# A nanobody against a MalT-like TPR protein

The target was a MalT-like TPR region domain-containing protein from a Pirellulaceae bacterium, and the sequence used may be a single domain of it. The site lay mostly on helices, where aromatic and aliphatic side chains mingled with charged ones.

Target sequence: MADAPFDLLRAQRWFAVECNNAAWELLEKPNRTADETERMLHSAHASVHHWLAVGNELNRLRGMVLLANVYAGEGLSEGAVRYAELALALSEAAGEAQSPFDRATTLAAASRAYSLSGERENAQRFRALARQSAEKLEADDRPVFDQLCPSV

Starting nanobody (VHH): DVQLQESGGGSVQAGGSLTLSCTASGLDYGPYFSGWYRQAPGKERELIATITAFGRTNYKDSVQGRFIITRDNTGDNTKSTVTLQMNRLKPEDTAVYYCNTFDMNEGKSTWGQGTRVTVSS

Predicted starting complex, target first:
Amino acid sequence: MADAPFDLLRAQRWFAVECNNAAWELLEKPNRTADETERMLHSAHASVHHWLAVGNELNRLRGMVLLANVYAGEGLSEGAVRYAELALALSEAAGEAQSPFDRATTLAAASRAYSLSGERENAQRFRALARQSAEKLEADDRPVFDQLCPSV
Amino acid sequence: DVQLQESGGGSVQAGGSLTLSCTASGLDYGPYFSGWYRQAPGKERELIATITAFGRTNYKDSVQGRFIITRDNTGDNTKSTVTLQMNRLKPEDTAVYYCNTFDMNEGKSTWGQGTRVTVSS
């Protein structure tokens, strides 16, 4: 056990959340500078790093969705596909433990990643699945999904 | 637990203005999305304006140009205030207005209790 002079578990959760939010902010910024791109990628990976240490499987799922989206946002198709496929595996394993929002955003990330990599059949398949999952969203969540996943 | 307190509702004649406020407390960190919804009698709740933690806004077409959402990001991270300035109000804006936050890390919405806005012709 570490002898940190602070609550290590709480600190890791705090950084997991703060880095997640910083990465999403930078992802939504148009025309990122090179420094902003590096901070976005580092923040996304730092968030996942902390979730791998202290998070549950849903935290890990949401982290993989974040990574898929930040790589896709930079046109880095191999990374986007890597993390979208990890997210798909976690989403399948989670079954009913995940929310409809989790499922819809995972499928949207996969569609985006496959579109970027030129895998047209997979991109279309996952877009259709994301649209079907989005129909199950509560009215509260649908506008947030539409804002995060506008190409679906 | 995060708690939201709305204020600023009331009655006004068409063409008038109102300012709604929503104060979030119990925050460990700032919510990524905050927004205003409204529900007219017999209708579904609809999202009308959002603001992100960093100030990016979106509006439903029916309020674009008349409503302005802002966030006060000064001071202590344990409280956040989101404001909806409603101008050139119309009778069809009559509704109960709710503020909402969405926490992407928890996948969870938090709602205020609602504040009634009545716009008479």
């Amino acid at each position: 056990m570490a002898d940190a002079p602070f609550d290590l578990l709480r600190a890791q959760r705090w950084f997991a959340v703060e880095c997640n939010n910083a990465a999403w902010e930078l992802l939504e910024k148009p025309n990122r500078t090179a420094d902003e791109t590096e901070r976005m990628l580092h923040s996304a990976h730092a968030s996942v790093h902390h979730w791998l240490a202290v998070g549950n499987e849903l935290n890990r799922l949401r982290g993989m969705v974040l990574l898929a989206n930040v790589y896709a946002g930079e046109g880095l198709s191999e990374g986007a596909v890597r993390y979208a496929e990890l997210a798909l595996a976690l989403s399948e394993a989670a079954g009913e433990a995940q929310s409809p929002f989790d499922r819809a955003t995972t499928l949207a990330a996969a569609s985006r990643a496959y579109s970027l990599s030129g895998e047209r059949e997979n991109a279309q398949r996952f877009r259709a699945l994301a649209r079907q999952s989005a129909e199950k969203l509560e009215a509260d969540d649908r506008p947030v999904f539409d804002q995060l996943c506008p190409s679906v | 637990d995060v708690q939201l307190q709305e204020s600023g509702g009331g009655s006004v004649q068409a063409g008038g203005s109102l300012t709604l406020s929503c104060t979030a407390s119990g925050l460990d960190y700032g919510p990524y999305f905050s927004g205003w919804y409204r529900q007219a009698p017999g209708k579904e709740r609809e999202l009308i304006a959002t603001i992100t933690a960093f100030g990016r806004t979106n509006y439903k077409d029916s309020v674009q140009g008349r409503f302005i959402i802002t966030r006060d990001n000064t001071g202590d991270n344990t409280k956040s205030t989101v404001t909806l300035q409603m101008n050139r109000l119309k009778p069809e804006d009559t509704a109960v207005y709710y503020c909402n936050t969405f926490d992407m890390n928890e996948g969870k919405s938090t709602w205020g209790q609602g504040t009634r806005v009545t716009v008479s012709s």

Residues are numbered sequentially along each chain, without an antibody numbering scheme. Every outcome here rests on a computed assessment of a predicted structure, and nothing was measured. Each candidate carried one swap in the binder and was compared with the current lead, the best design up to that point.

## The three binding loops

The first candidate changed Tyr32 to Phe in CDR1. The starting design had no reliable pose, so the tyrosine had no assignable contacts. In the prediction, the swap seemed to enhance affinity greatly, and it was kept. Phe32 lay against the target's Trp24 and Val144, a nonpolar patch where shedding a hydroxyl probably made the ring easier to bury.

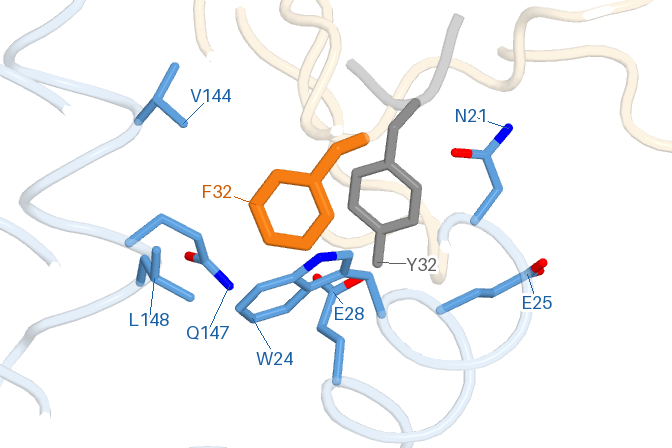
Tyr32 to Phe near the target's Trp24 and Val144, with the old side chain gray, the new one orange and target residues blue. Here and below, any dashes link polar atoms that lie close in one sampled model; some don't hold up in repeat predictions, and the text doesn't count them.

In CDR3, Met104 rested on the target's Trp24. Were the binder to take on Met104 to Arg, the model indicated, binding would improve, and this candidate became the current lead. Arginine kept the Trp24 contact and added a salt bridge to the target's Glu28, the likely source of the gain. The pose also shifted. The binder's Phe32 left Trp24, its Tyr37 replaced Phe33 on the target's Pro143 and Val144, and its Tyr29 reached the target's Trp14.

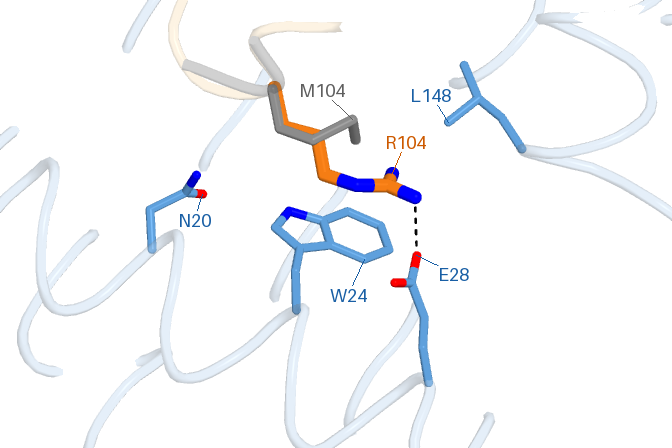
Met104 to Arg, with the target's Trp24 and Glu28.

In CDR2, Phe54 touched the target's Ala22 and Glu25. The binder with Phe54 to Trp was predicted to outbind the current lead, and replaced it. Tryptophan kept both contacts, extended to Leu26 and made a backbone hydrogen bond with Glu25. The larger ring presumably covered more of the helix.

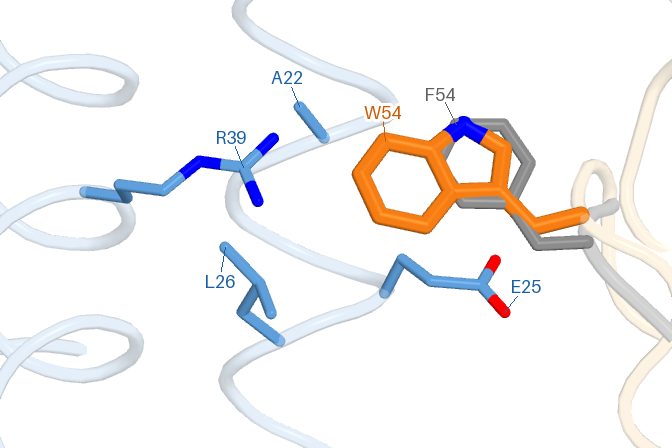
Phe54 to Trp, with the target's Ala22, Glu25, Leu26 and Arg39.

## The contacts at Trp14 and Trp24

The binder's Tyr29 lay on the target's Trp14 and Val17. In silico, Tyr29 to Trp left affinity about the same, so tyrosine stayed. The indole added contacts with the target's Arg10 and Arg13, but the binder's Asn105 lost a backbone hydrogen bond to the target's Asn59. Gain and loss may have cancelled.

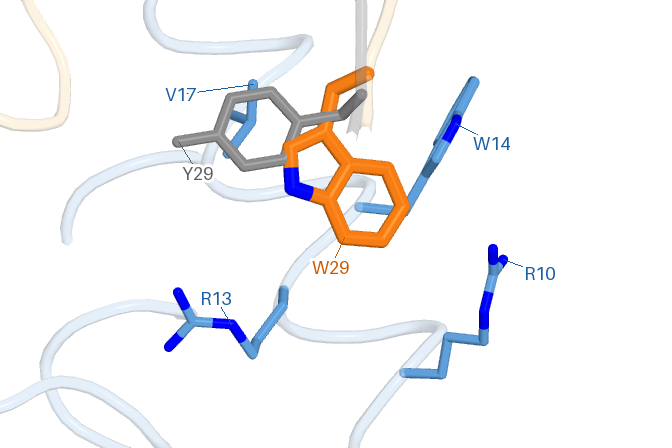
Tyr29 to Trp, with the target's Arg10, Arg13, Trp14 and Val17.

Arg104 to Phe replaced the side chain that engaged the target's Trp24 and Glu28. The computed call was much worse, and the swap was dropped. No dependable pose emerged. A phenyl ring could not form the salt bridge and was perhaps too rigid for a place that had accepted methionine.

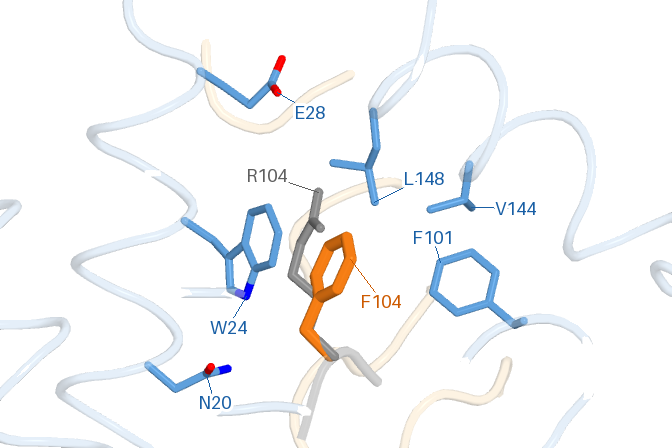
Arg104 to Phe, with target residues including Trp24, Glu28 and Phe101.

Tyr29 to Leu put an aliphatic group in place of the ring on the target's Trp14 and Val17. Against the current lead, its predicted binding was judged far weaker, and it was rejected. In a shifted pose, Leu29 made only a backbone hydrogen bond to the target's Asn21. The framework residues Tyr37 and Arg45 lost their packing on the target, despite new contacts nearby. Leucine was probably too small to hold this end of the interface.

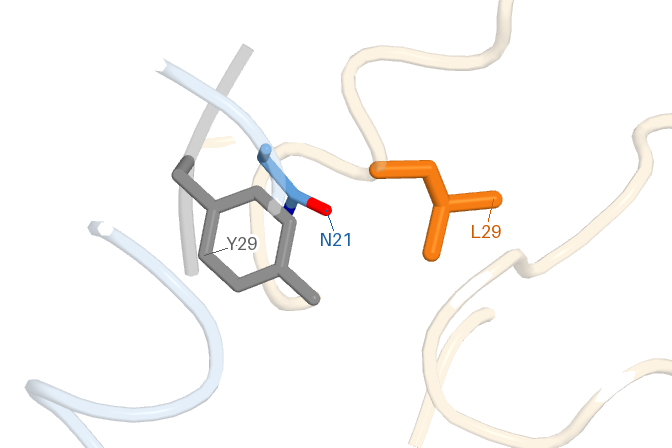
Tyr29 to Leu near the target's Asn21, with the old binder laid onto the new pose.

Arg104 to Leu offered a branched hydrocarbon where arginine had met the target's Trp24 and Glu28. It seemed to diminish modelled affinity sharply and was set aside. Leu104 settled on the target's Phe101 and Leu148, while the binder's Phe32 returned to Trp24 and its Tyr29 and Tyr37 lost contacts. Without the salt bridge, a nonpolar side chain apparently favored a poorer arrangement.

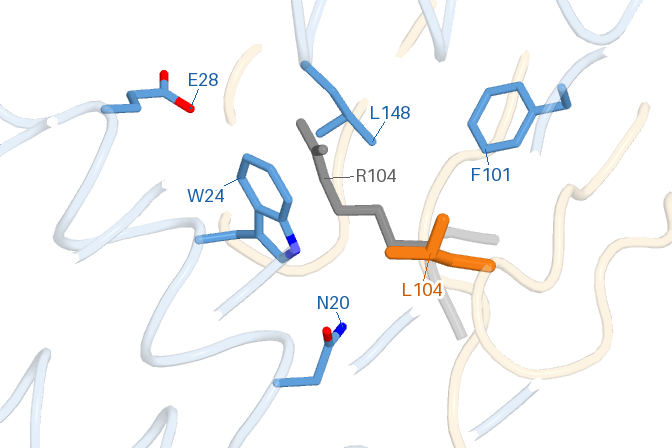
Arg104 to Leu, with the target's Trp24, Glu28, Phe101 and Leu148.

## The helix from Val17 to Glu25

Gly30 in CDR1 only grazed the target's Glu18. With Gly30 to Asn, the expected result was a large loss of binding, so glycine remained. Asn30 merely brushed the target's Glu25, and the pose moved, taking the binder's Tyr29 off Trp14 and its Tyr37 off Pro143 and Val144. Such faint contacts at position 30 explained little, but the loop may have needed glycine's small size or backbone freedom.

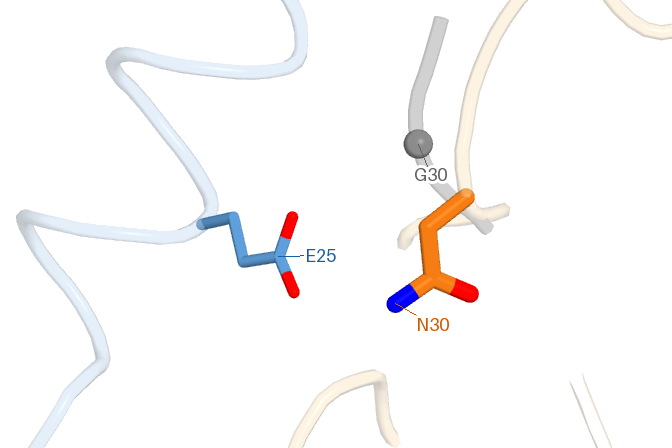
Gly30 to Asn near the target's Glu25, with the old binder laid onto the new pose.

Asn105 in CDR3 nestled against the target's Val17, Asn20 and Trp51. It hydrogen-bonded to Asn20 and, through its backbone, to Asn59 and Arg62. The binder with Asn105 to Asp was predicted to underperform the current lead by a wide margin and was discarded. It could not be placed with confidence. Aspartate has nearly the same shape, so the likely trouble was burying a charge and losing the amide's hydrogen-bond donor.

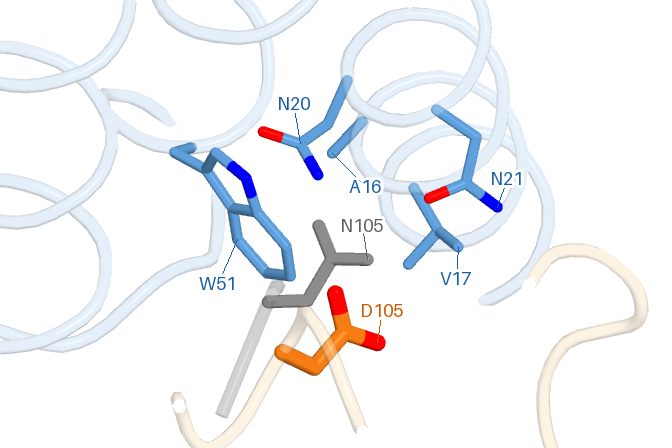
Asn105 to Asp near the target's Val17, Asn20 and Trp51, with the variant laid onto the earlier design's pose.

The binder's Trp54 covered the target's Ala22, Glu25 and Leu26, with a backbone hydrogen bond to Glu25. In silico, Trp54 to Arg made no real difference to affinity, and tryptophan was retained. Arginine still lay on Ala22 and Glu25 and formed a salt bridge with Glu18. That pairing plausibly offset the lost Leu26 contact and hydrogen bond.

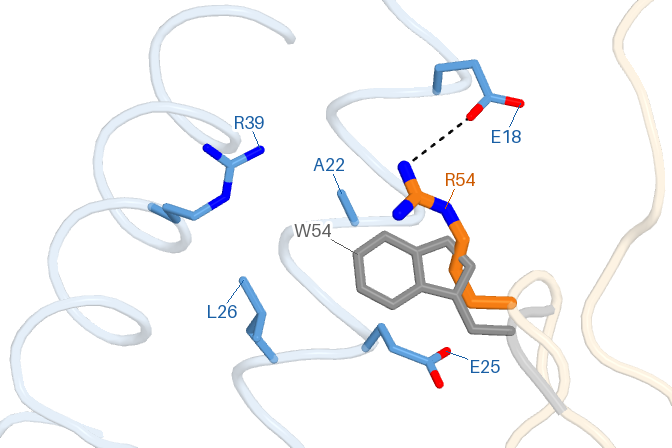
Trp54 to Arg, with the target's Glu18, Ala22, Glu25 and Leu26.

## The CDR3 contacts from Glu28 to Arg62

Asn105 to Met exchanged the amide bonded to the target's Asn20 for a longer, nonpolar chain. The predicted verdict was far worse, and asparagine stayed. Methionine preserved the packing on Val17, Asn20 and Trp51 and both backbone bonds, but lost the side-chain hydrogen bond. The binder's Tyr37 and Arg45 also lost packing. Together with the aspartate result, this suggested a need for a compact, neutral, polar group.

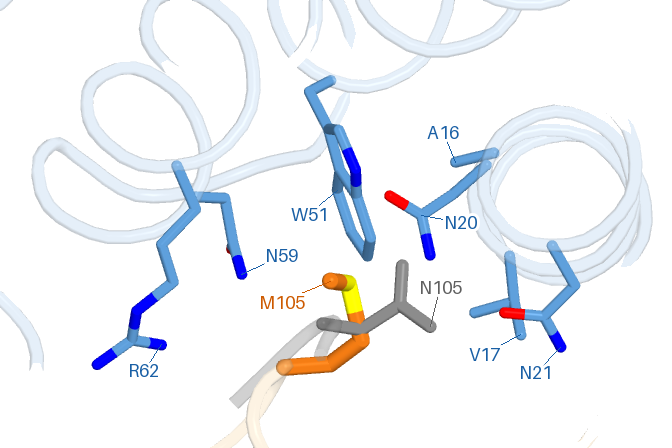
Asn105 to Met, with the target's Val17, Asn20, Trp51, Asn59 and Arg62.

Arg104 to His put an imidazole in place of the side chain spanning the target's Trp24 and Glu28. Its computed binding was judged much poorer than the current lead's, and it went no further. No convincing pose was found. Histidine, short and mostly uncharged, probably could not reproduce arginine's reach to the carboxylate.

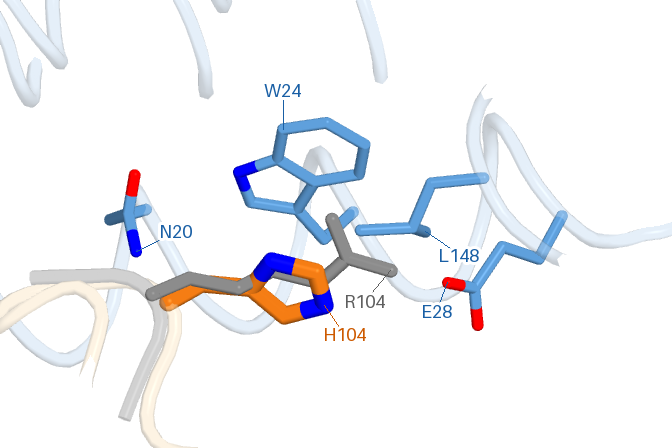
Arg104 to His, with the target's Asn20, Trp24, Glu28 and Leu148.

The binder's Glu106 held the target's Arg62 through a salt bridge and a backbone hydrogen bond. Glu106 to Pro seemed to weaken predicted affinity severely and was not adopted. The complex had no trustworthy pose. Proline removes both the charge and the backbone NH while restricting the loop, and any of these could have been responsible.

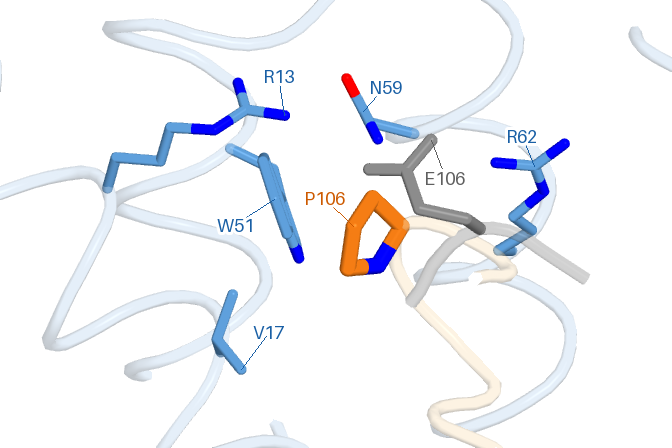
Glu106 to Pro, with target residues including Trp51, Asn59 and Arg62.

## The flanking contacts of CDR2 and CDR1

Arg56 in CDR2 lay on the target's Glu28 and hydrogen-bonded to the backbone of Glu25 and Glu28. Were the binder to take on Arg56 to Lys, the prediction ran, it would lose much of its binding, so arginine was kept. Lysine touched only the target's Pro30, and the binder's Thr52 and Trp54 lost their earlier hydrogen bonds to Glu25. Since the charge was conserved, the guanidinium's ability to bridge several acceptors was probably what mattered.

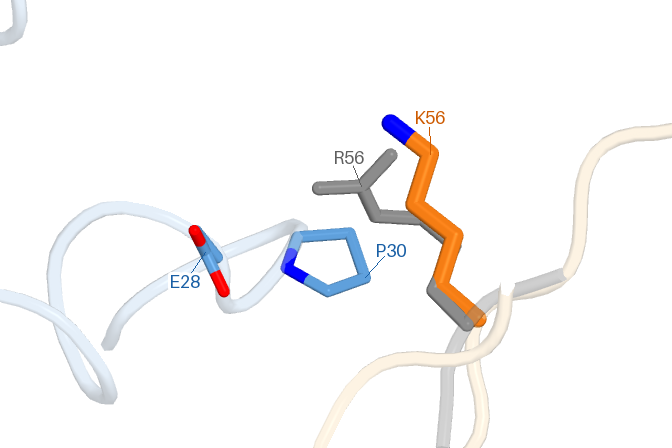
Arg56 to Lys near the target's Glu28 and Pro30, with the old binder laid onto the new pose.

Tyr29 to Phe removed the hydroxyl from the ring lying on the target's Trp14 and Val17. This binder was predicted to fall far short of the current lead and was dropped. Phe29 made no consistent target contact, and CDR2 rearranged, with Trp54 moving from the target's Ala22 toward Glu28 and Lys29. The tyrosine had shown no hydrogen bond to the target, so its contacts did not explain the size of the loss. Tyrosine and tryptophan, the two residues that served here, both combine a ring with a polar group.

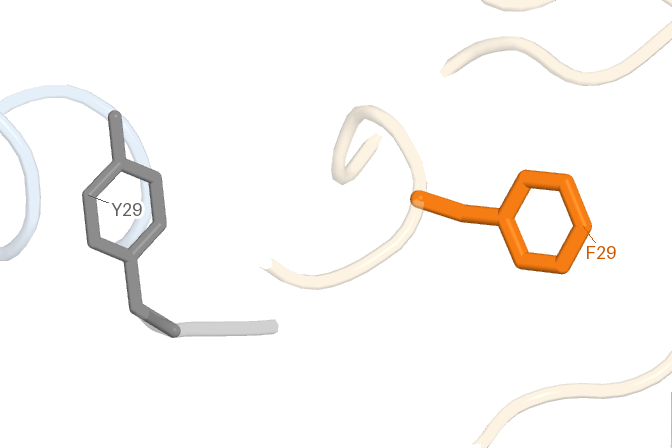
Tyr29 to Phe, with the old binder laid onto the new pose and no target residue close enough to be drawn.

## The assembled interface

The best design overall carried Tyr32 to Phe, Met104 to Arg and Phe54 to Trp. It had a confident modelled interface and was predicted to bind far better than the starting nanobody.

Final sequence: DVQLQESGGGSVQAGGSLTLSCTASGLDYGPFFSGWYRQAPGKERELIATITAWGRTNYKDSVQGRFIITRDNTGDNTKSTVTLQMNRLKPEDTAVYYCNTFDRNEGKSTWGQGTRVTVSS

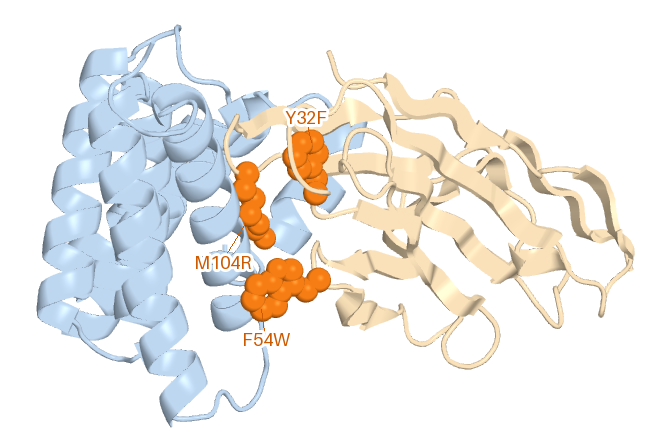
The final complex, with the target pale blue, the binder pale orange and the side chains that differ from the start as orange spheres.

The predictions favored a CDR3 with arginine at 104 for the target's Trp24 and Glu28, a neutral amide at 105 for Asn20 and its neighbors, and glutamate at 106 facing Arg62. In CDR2 they favored arginine at 56 for the target's backbone, and either tryptophan or arginine at 54. In CDR1 they favored tyrosine or tryptophan at 29 against Trp14 and Val17, glycine at 30, and phenylalanine over tyrosine at 32, although that ring had no steady target contact in the final pose.

Other contacts were modelled but never varied. The binder's Phe102 lay on the target's Phe101, Val144 and Leu148, and its framework residues Tyr37, Arg45, Leu47 and Trp111 met the target helix running from Asp140 to Gln147.

The predictions weighed against rings or leucine at 104, aspartate or methionine at 105, proline at 106, asparagine at 30 and leucine at 29. Even conservative swaps, lysine at 56 and phenylalanine at 29, carried a large predicted cost.